The target was a palmitoyl-protein hydrolase from Bilateria.

Target sequence: MLPVVIFLHGLGDTGHSWADALSSIRLPYVKYICPHAPRIPVTLNMKMVMPSWFDLMGLSPDAPEDENGIKKAAENIKAVIDHEVKNGIPANRIILAGFSQGGALSLYTALTCSHQLAGIVALSCWLPLHRTFPQAASNGVNKDIAILQCHGEMDPMIPVRFGALTAEKLKGVVNPSRIQFRTYPRMMHNSCPQEMMAVKDFIEKVLPRI

Starting antibody Fv, with the heavy and light chains each numbered sequentially: VH: QVQLQQSGAELVRPGTSVKISCKASGYPFAFHIMGWVKQRPGHGLEWIGDILPYNGVANYNEKFKGKATLTADTSSSTAYMQLSSLTSEDSAVYFCATGYGSNRYWGQGTTLTVSS VL: DIQMTQSSSSFSVSLGDRTTITCKASEDIGDHIAWFQQKPGNAPRLLISGASTLKTGVPSRFSGSGSGKDYTLSITSLQTEDVATYYCQQLSGPTKTFGGGTKLEIK

This is the structural model for those sequences.
């Protein structure tokens, strides 16, 4: 009965890309699940059909958001969590993690689901539908959940101040003492060895071997 | 404001390789798909492939798999297409193109001539 | 790969006439199609996206229609500057294939 990390990839990526990256920090007692996003039209790219969890109209805090798409994607990820719980994995032995768009979906899903999860890993991302919080989380069960946020200070796509705004918003949604927000001075919209070690350490702390 | 500036014309021998560049400015390069198009007289426009620069994920027309390799360098806002094992069939004008806002923006084209 | 077929490689047309250019996809592309105009020596110019959305600055005599597999570009009251080759491109699949092109010529 292994604990589980579910990792959600970014726009235009696949589950295979992050399965390889996670293998470099793999814990032998942890099961890693990297789902594939569906192919949908993406407004940011002239509605070209590509792998994406939900539609993107822009990346600024003021950009319109695909509210229905975000909610539908969250329900699909809740179904992945439900499947693991049904197969005997306690919900509090599951981390929900993601990068960029996948990190955004991880935050939204964990804060609105009915399962008490072990933790959230949010890489280079934002809180989607941020104006609906804390109310969107009012029926949630993850108000004491551990959160690791990581962000590159040189990220040209999701500026680090958007990560900082997310961290501040999360202090009104979950116990602030459970939030870590880490930045990496030379990291862009990608990863670095120091970030991956922080992720590994967080997984070990939140999913201890038993 | 959006500009795609391609590298200059190439005259090369069969069996060699060439790398064509496309330098972008005036828009957020990393999140917009950069496409590559071949045009020969009598064949019209052929889509070669495209790349999403931030993660390097590319999609290729089956006809061009093994022929074309697409890369991007987000720090220089430059996309690249390498064509390998060149033959006379590869002689064409090659365009880069991207979508931004409600429009499609094109490079000026790069003429490749493969001659013995 | 999705195949895009334009039914004619060329038309001879008179000034002021209405002209239609058709494009057929090998599978349903859900209106994810664009139309381009290209004149000799130039890069293509976007006219229409999303099957029917006219790009700002394109004359209103151009229009697009269709659904599923079958799409049409229409030009009413043809002008001399409309003499060009026209292409459709599908944006539905991972491969973004073009139609073969249709050249408009003056009678």
């Amino acid at each position: 009965m292994l604990p589980v990390v579910i990792f959600l990839h970014g726009l235009g990526d696949t589950g295979h890309s992050w399965a390889d990256a996670l293998s470099s920090i793999r814990l032998p007692y942890v099961k890693y699940i990297c789902p594939h996003a569906p192919r949908i039209p993406v407004t940011l790219n002239m509605k070209m059909v590509m792998p994406s969890w939900f539609d993107l109209m822009g990346l600024s805090p003021d950009a319109p958001e695909d509210e229905n798409g975000i909610k539908k994607a969250a329900e699909n990820i809740k179904a992945v969590i439900d499947h693991e719980v049904k197969n005997g994995i306690p919900a509090n032995r599951i981390i929900l993690a993601g990068f960029s768009q996948g990190g955004a979906l991880s935050l939204y899903t964990a804060l609105t689901c009915s399962h008490q999860l072990a933790g959230i890993v949010a890489l280079s991302c934002w809180l989607p539908l941020h104006r609906t919080f804390p109310q969107a989380a009012s029926n949630g069960v993850n108000k004491d959940i551990a959160i690791l946020q990581c962000h590159g200070e040189m990220d040209p796509m999701i500026p680090v101040r958007f990560g900082a705004l997310t961290a501040e918003k999360l202090k009104g949604v979950v116990n602030p003492s459970r939030i870590q927000f880490r930045t990496y001075p030379r990291m862009m919209h990608n990863s670095c060895p120091q970030e991956m070690m922080a992720v590994k350490d967080f997984i070990e702390k939140v999913l201890p071997r038993i | 404001q959006v500009q795609l500036q391609q590298s200059g014309a190439e005259l090369v021998r069969p069996g060699t390789s060439v790398k064509i560049s496309c330098k972008a400015s005036g828009y957020p390069f990393a999140f917009h798909i950069m496409g590559w198009v071949k045009q020969r007289p009598g064949h019209g426009l052929e889509w070669i492939g495209d790349i999403l620069p931030y993660n390097g994920v590319a999609n290729y027309n089956e006809k061009f798999k093994g022929k074309a390799t697409l890369t991007a360098d987000t720090s220089s806002s430059t996309a690249y297409m390498q064509l390998s094992s060149l033959t006379s069939e590869d002689s064409a004008v090659y365009f880069c193109a991207t979508g931004y806002g409600s429009n499609r923006y094109w490079g000026q084209g790069t003429t490749l001539t493969v001659s013995s | 790969d999705i195949q895009m077929t334009q039914s004619s490689s060329s038309f001879s047309v008179s000034l002021g006439d209405r002209t239609t250019i058709t494009c057929k996809a090998s599978e349903d592309i859900g209106d994810h199609i664009a139309w381009f105009q290209q004149k000799p020596g130039n890069a293509p110019r976007l006219l229409i996206s999303g099957a029917s959305t006219l790009k700002t600055g394109v004359p209103s005599r151009f229009s697009g229609s269709g659904s599923g597999k079958d799409y049409t570009l229409s030009i009413t009251s043809l002008q001399t500057e409309d003499v060009a080759t026209y292409y459709c491109q599908q944006l539905s699949g991972p491969t973004k294939t073009f139609g073969g092109g249709t050249k408009l010529e003056i009678k």

All the structures and binding outcomes here came from computer prediction, and none was measured.

The first candidate made the change R104→M in heavy-chain CDR-H3. Its predicted interface was far better than that of the starting design. The arginine had only grazed the target's M46 and M48, whereas the methionine settled against M46. Arginine ends in a charged group that is costly to take out of water, which makes it an awkward neighbor for two greasy side chains. A flexible, nonpolar methionine probably suited that spot much better. This candidate became the parent, the design on which further changes were made.

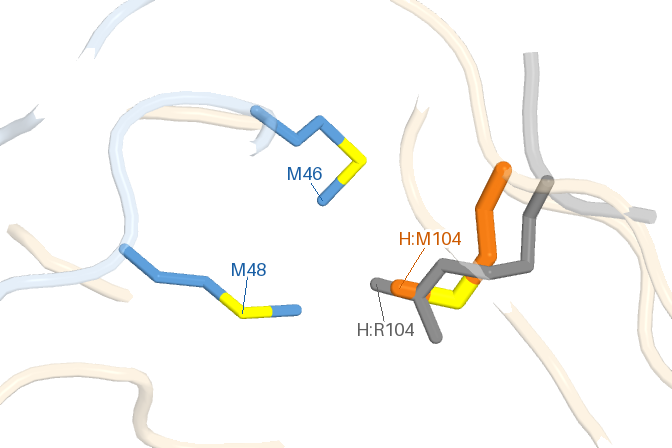
Heavy-chain R104→M beside the target's M46 and M48, with the old side chain in gray, the new one in orange and the target's residues in blue. Dashes in these pictures mark polar contacts in a single prediction; the text counts only contacts that most of the models share.

Heavy-chain G101→Y, in the same loop, was predicted to be favorable for binding. Glycine has no side chain and had made only glancing contact with the target's T43, L44 and M46. The tyrosine rested on T43, L44 and G58, and its backbone formed hydrogen bonds with the backbones of L44 and M46. Heavy-chain F31 gave up its own contact with L44 along the way. The ring probably filled vacant space and helped hold the two loops close enough for their backbones to pair. Y101 joined M104 in the parent.

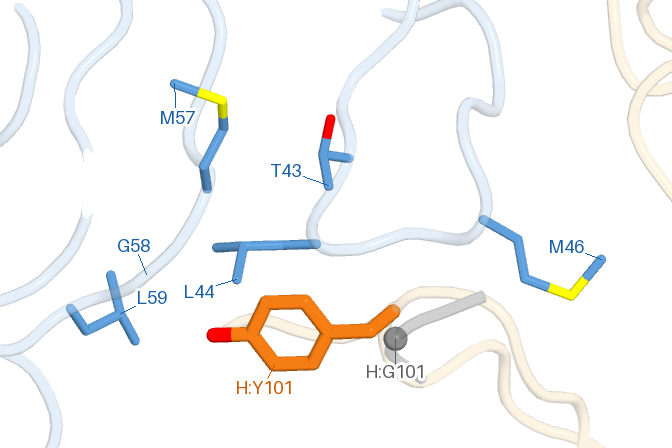
Heavy-chain G101→Y with the target's T43, L44, M46 and G58.

With Y54→W in heavy-chain CDR-H2, the modelling suggested that binding would be compromised. The tyrosine had lain against the target's L11, F99 and H189 and made a hydrogen bond to the backbone of L11. Tryptophan kept all of this and also reached G10, while heavy-chain P28 picked up the target's L59. The contacts therefore did not explain the decline. The larger double ring may have fitted the space less comfortably, and in any case touching more of the target was no guarantee of a better design. The parent kept Y54.

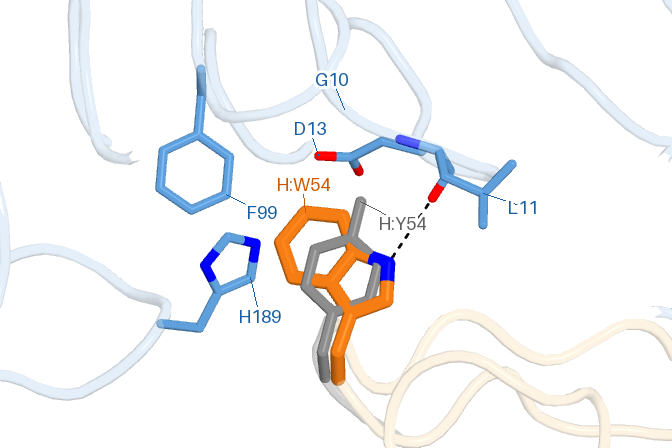
Heavy-chain Y54→W among the target's G10, L11, F99 and H189.

The next candidate combined heavy-chain Y101→F/light-chain L91→F, and the prediction, in a word, was worse. Heavy-chain F101 preserved the tyrosine's packing and backbone hydrogen bonds and added the target's M57. In CDR-L3, light-chain F91 kept the leucine's contact with the target's M48 and its backbone bond with V49, and extended to K47. Light-chain G93 also gained a backbone hydrogen bond to the target's R39. Nothing in these contacts accounted for the loss. Either the missing tyrosine hydroxyl or the bulkier ring in place of leucine could have been responsible, and since they came together, neither could be singled out. Both changes were dropped.

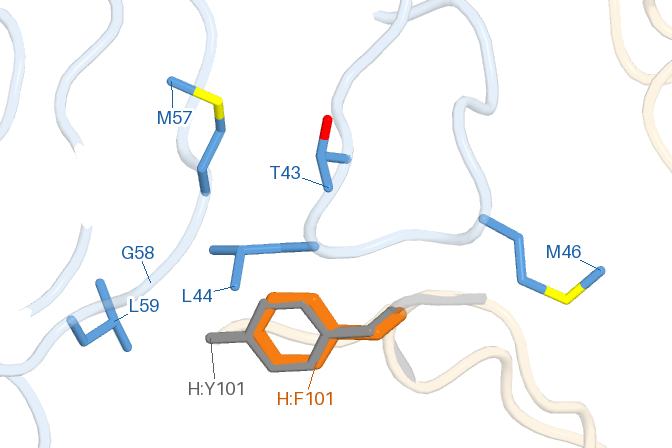
Heavy-chain Y101→F near the target's T43, L44, M46, M57 and G58.

Heavy-chain I33→T, in CDR-H1, gave a predicted interface worse than the parent's. Isoleucine had nestled against the target's N45, M48 and M50. Threonine retained the backbone hydrogen bond to N45 but packed only against M48, and heavy-chain Y101 lost touch with the target's G58. Both amino acids branch close to the backbone, but threonine is shorter and carries a hydroxyl. The likely lesson was that this methionine-rich patch needed the reach and nonpolar surface of isoleucine, which stayed in place.

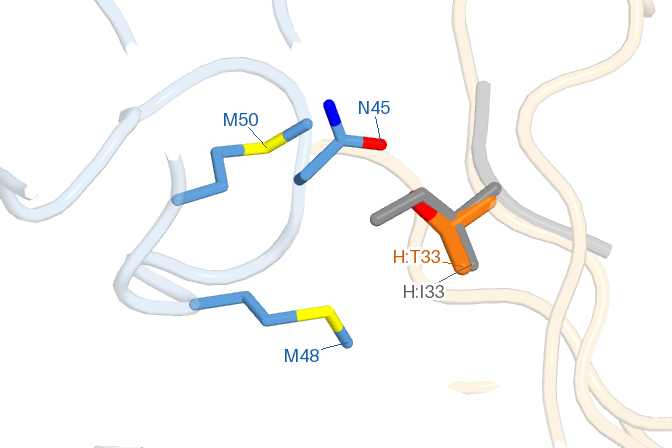
Heavy-chain I33→T facing the target's N45, M48 and M50.

The heavy-chain pair Y101→K/S102→A was computed to be unfavorable for binding. Lysine made no stable contact with the target, so the packing on T43, L44 and G58 disappeared, along with the backbone bonds to L44 and M46. Heavy-chain F31 returned to L44, evidently without making up the difference. Alanine at 102 merely brushed the target's M46, as serine had. The contacts pointed to the lysine as the likelier cause, since a flexible, charged chain is a poor substitute for a flat ring on such a surface, although it was not tested alone. The parent was unchanged.

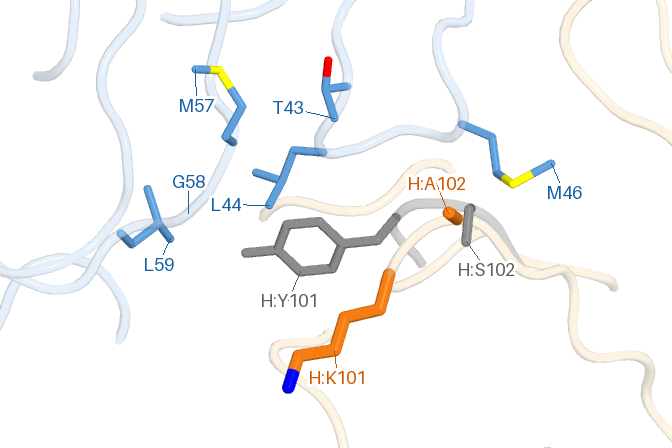
Heavy-chain Y101→K/S102→A alongside the target's T43, L44, M46 and G58.

Making the change P94→S in light-chain CDR-L3 was expected to leave binding essentially untouched. Proline and serine both sat at the fringe of the target's R39, hardly in contact. Elsewhere, heavy-chain Y101 slipped off the target's T43. Trading a rigid ring for a small polar side chain seemed to matter little at a position so lightly engaged, and the proline was retained.

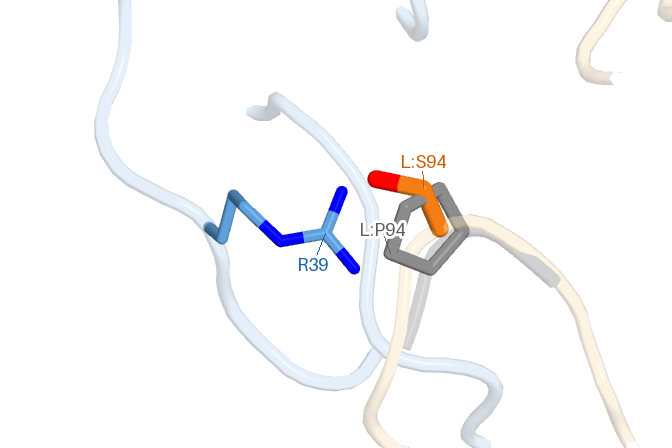
Light-chain P94→S near the target's R39.

For heavy-chain P28→L, in CDR-H1, the one-word forecast was neutral. Proline had leaned on the target's M157, and the longer leucine reached both M157 and L59. Light-chain G93 gained a backbone hydrogen bond to the target's R39, while heavy-chain Y101 lost its contact with T43. Leucine was a reasonable chemical match for its two nonpolar neighbors, but the extra contact brought no clear gain, and the change was not adopted.

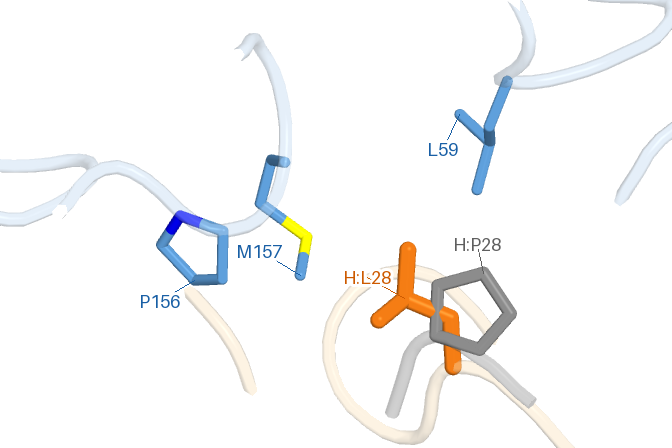
Heavy-chain P28→L with the target's L59, P156 and M157.

Heavy-chain I33→M/L52→Y produced a predicted interface far worse than that of the parent. Before the changes, I33 had engaged the target's N45, M48 and M50, and L52, in CDR-H2, had rested on L11 and G12. Afterward, the complex could not be modelled with confidence, so there were no reliable new contacts to inspect. Methionine is longer than isoleucine and unbranched, and tyrosine is considerably bulkier than leucine. One or both may have disrupted a close fit, but the blame could not be divided. The parent kept I33 and L52.

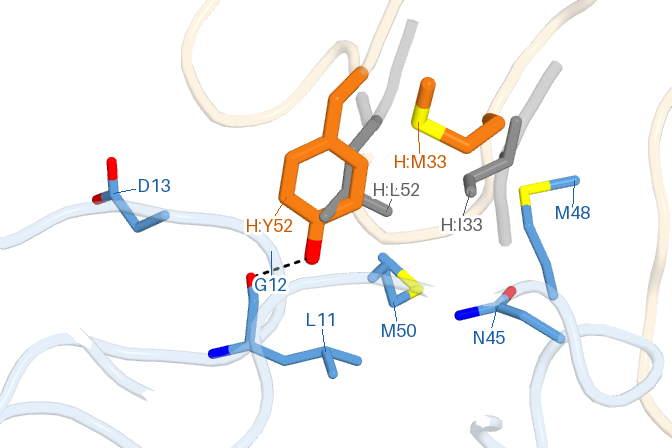
Heavy-chain I33→M/L52→Y with the target's L11, G12, N45, M48 and M50.

Heavy-chain Y100→M, in CDR-H3, was predicted to be neutral for binding. Like the tyrosine, the methionine only skimmed the target's L44 and M46. Next door, heavy-chain Y101 exchanged its backbone bond with the target's M46 for one with T43, and heavy-chain P28 gained a contact with L59. The side chain at 100 apparently contributed little to the interface, in contrast to its neighbor at 101. The parent stayed as it was.

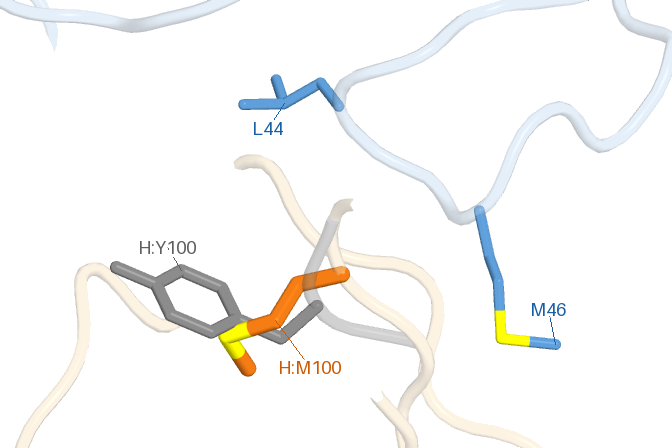
Heavy-chain Y100→M beside the target's L44 and M46.

With heavy-chain G99→P/light-chain S92→Y, the models indicated that binding would be improved. The glycine in CDR-H3 had scarcely met the target's L44, N45 and M46, whereas proline fitted against N45, M46 and M48. In CDR-L3, tyrosine kept the serine's backbone hydrogen bond to the target's R39 and added packing on V49. Other contacts appeared too: heavy-chain P28 with the target's L59, light-chain L91 with M46, and a backbone hydrogen bond from light-chain G93 to R39. Both changes put more nonpolar surface against the target, and proline may also have stiffened its loop, but this candidate alone could not separate their contributions. Both were carried into the new parent.

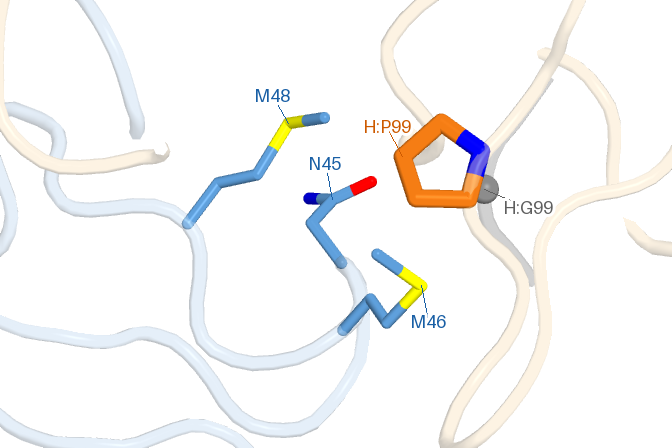
Heavy-chain G99→P next to the target's N45, M46 and M48.

Heavy-chain V57→I, in CDR-H2, was summed up by the prediction as neutral. Valine and isoleucine both lay against the target's D13, and heavy-chain P28 picked up M157. One more carbon had little to offer a charged aspartate, which may be why nothing much changed. Valine remained.

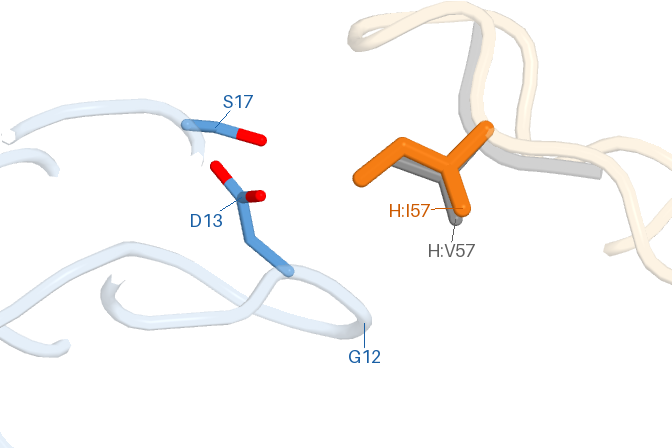
Heavy-chain V57→I near the target's G12, D13 and S17.

The reversal P99→G in the heavy chain, made with light-chain Y92 still present, gave a worse predicted interface than the parent's. Proline's packing on the target's N45, M46 and M48 gave way to faint contact with L44, N45 and M46, and light-chain L91 lost its hold on M46. This isolated the proline and showed that it mattered in the models, probably by filling space and steadying the loop. It did not establish how much Y92 added. P99 was kept.

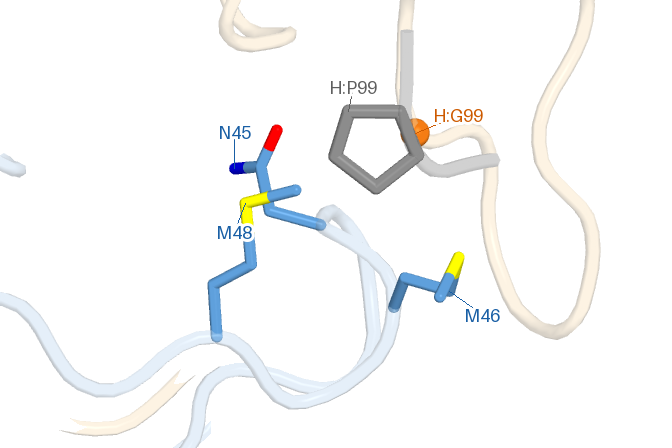
Heavy-chain P99→G with the target's N45, M46 and M48.

Heavy-chain P28→L, tried again on the newer parent, was computed to be neutral for binding. This time the proline had been touching the target's L59, and leucine again spanned L59 and M157. The same result in two backgrounds suggested that extra nonpolar reach was worth little here, and the proline stayed.

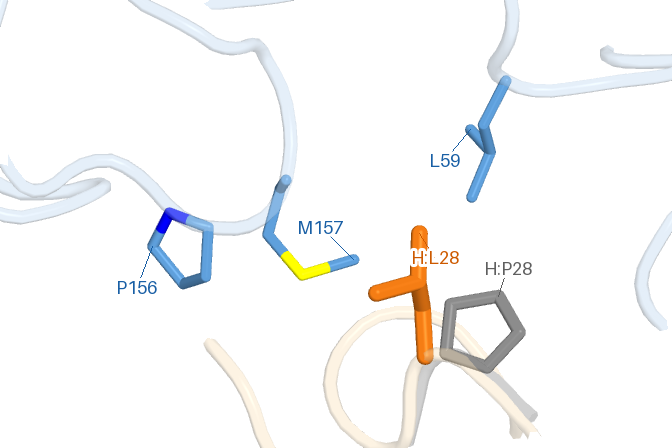
Heavy-chain P28→L on the newer parent, with the target's L59, P156 and M157.

With heavy-chain Y100→V, predicted binding was about the same as the parent's. Both residues made only slight contact with the target's L44. Heavy-chain F31 regained L44, while heavy-chain P99 lost the target's M46. An aromatic ring, a flexible methionine and a small branched valine had now all performed similarly at 100, consistent with a side chain that did little work against the target. The change was not kept.

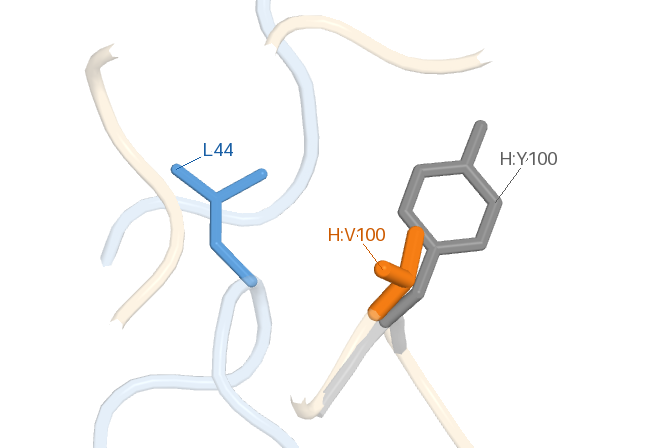
Heavy-chain Y100→V beside the target's L44.

The best design overall carried heavy-chain G99→P/G101→Y/R104→M and light-chain S92→Y. It was predicted to be far better than the starting antibody, and its interface was modelled with confidence.

Final sequence: VH: QVQLQQSGAELVRPGTSVKISCKASGYPFAFHIMGWVKQRPGHGLEWIGDILPYNGVANYNEKFKGKATLTADTSSSTAYMQLSSLTSEDSAVYFCATPYYSNMYWGQGTTLTVSS VL: DIQMTQSSSSFSVSLGDRTTITCKASEDIGDHIAWFQQKPGNAPRLLISGASTLKTGVPSRFSGSGSGKDYTLSITSLQTEDVATYYCQQLYGPTKTFGGGTKLEIK

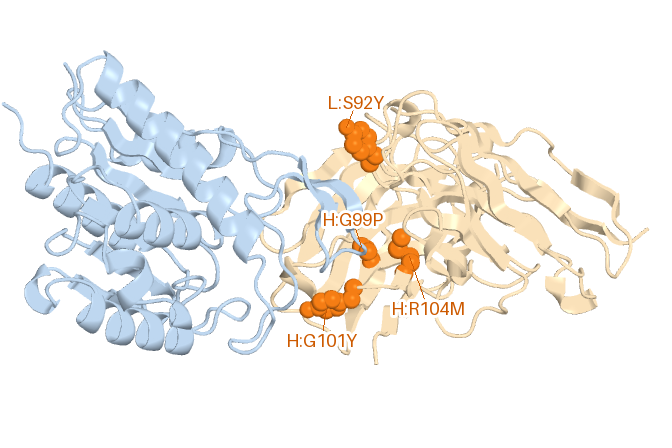
The whole final complex, with the target in pale blue, the antibody in pale orange and the side chains that differ from the start as orange spheres.

Taken together, the predictions favored a binder that wrapped the target's stretch from T43 to M50 in well-fitted, mostly nonpolar side chains while making hydrogen bonds to its backbone. On the heavy chain, that meant methionine at 104 against the target's M46, proline at 99 against N45, M46 and M48, tyrosine at 101 over T43, L44 and G58, and isoleucine at 33 against N45, M48 and M50. Light-chain L91 and Y92 continued that surface across the target's M46, M48 and V49, with backbone bonds to V49 and R39. Beside this patch, heavy-chain F31 covered the target's L59, M157 and H189, and heavy-chain L52 and Y54 met L11, with tyrosine preferred to tryptophan at 54.

The models argued against arginine at heavy-chain 104, glycine at 99 or 101, and the smaller, polar threonine at 33. They also disfavored the pairs that put lysine at heavy-chain 101, phenylalanine at both heavy-chain 101 and light-chain 91, and especially methionine and tyrosine at heavy-chain 33 and 52. Heavy-chain 28, 57 and 100 and light-chain 94 tolerated the changes tried but offered no gain. The predicted benefits came from filling loosely engaged positions around the target's methionine-rich stretch, while enlarging side chains that already fitted did not help.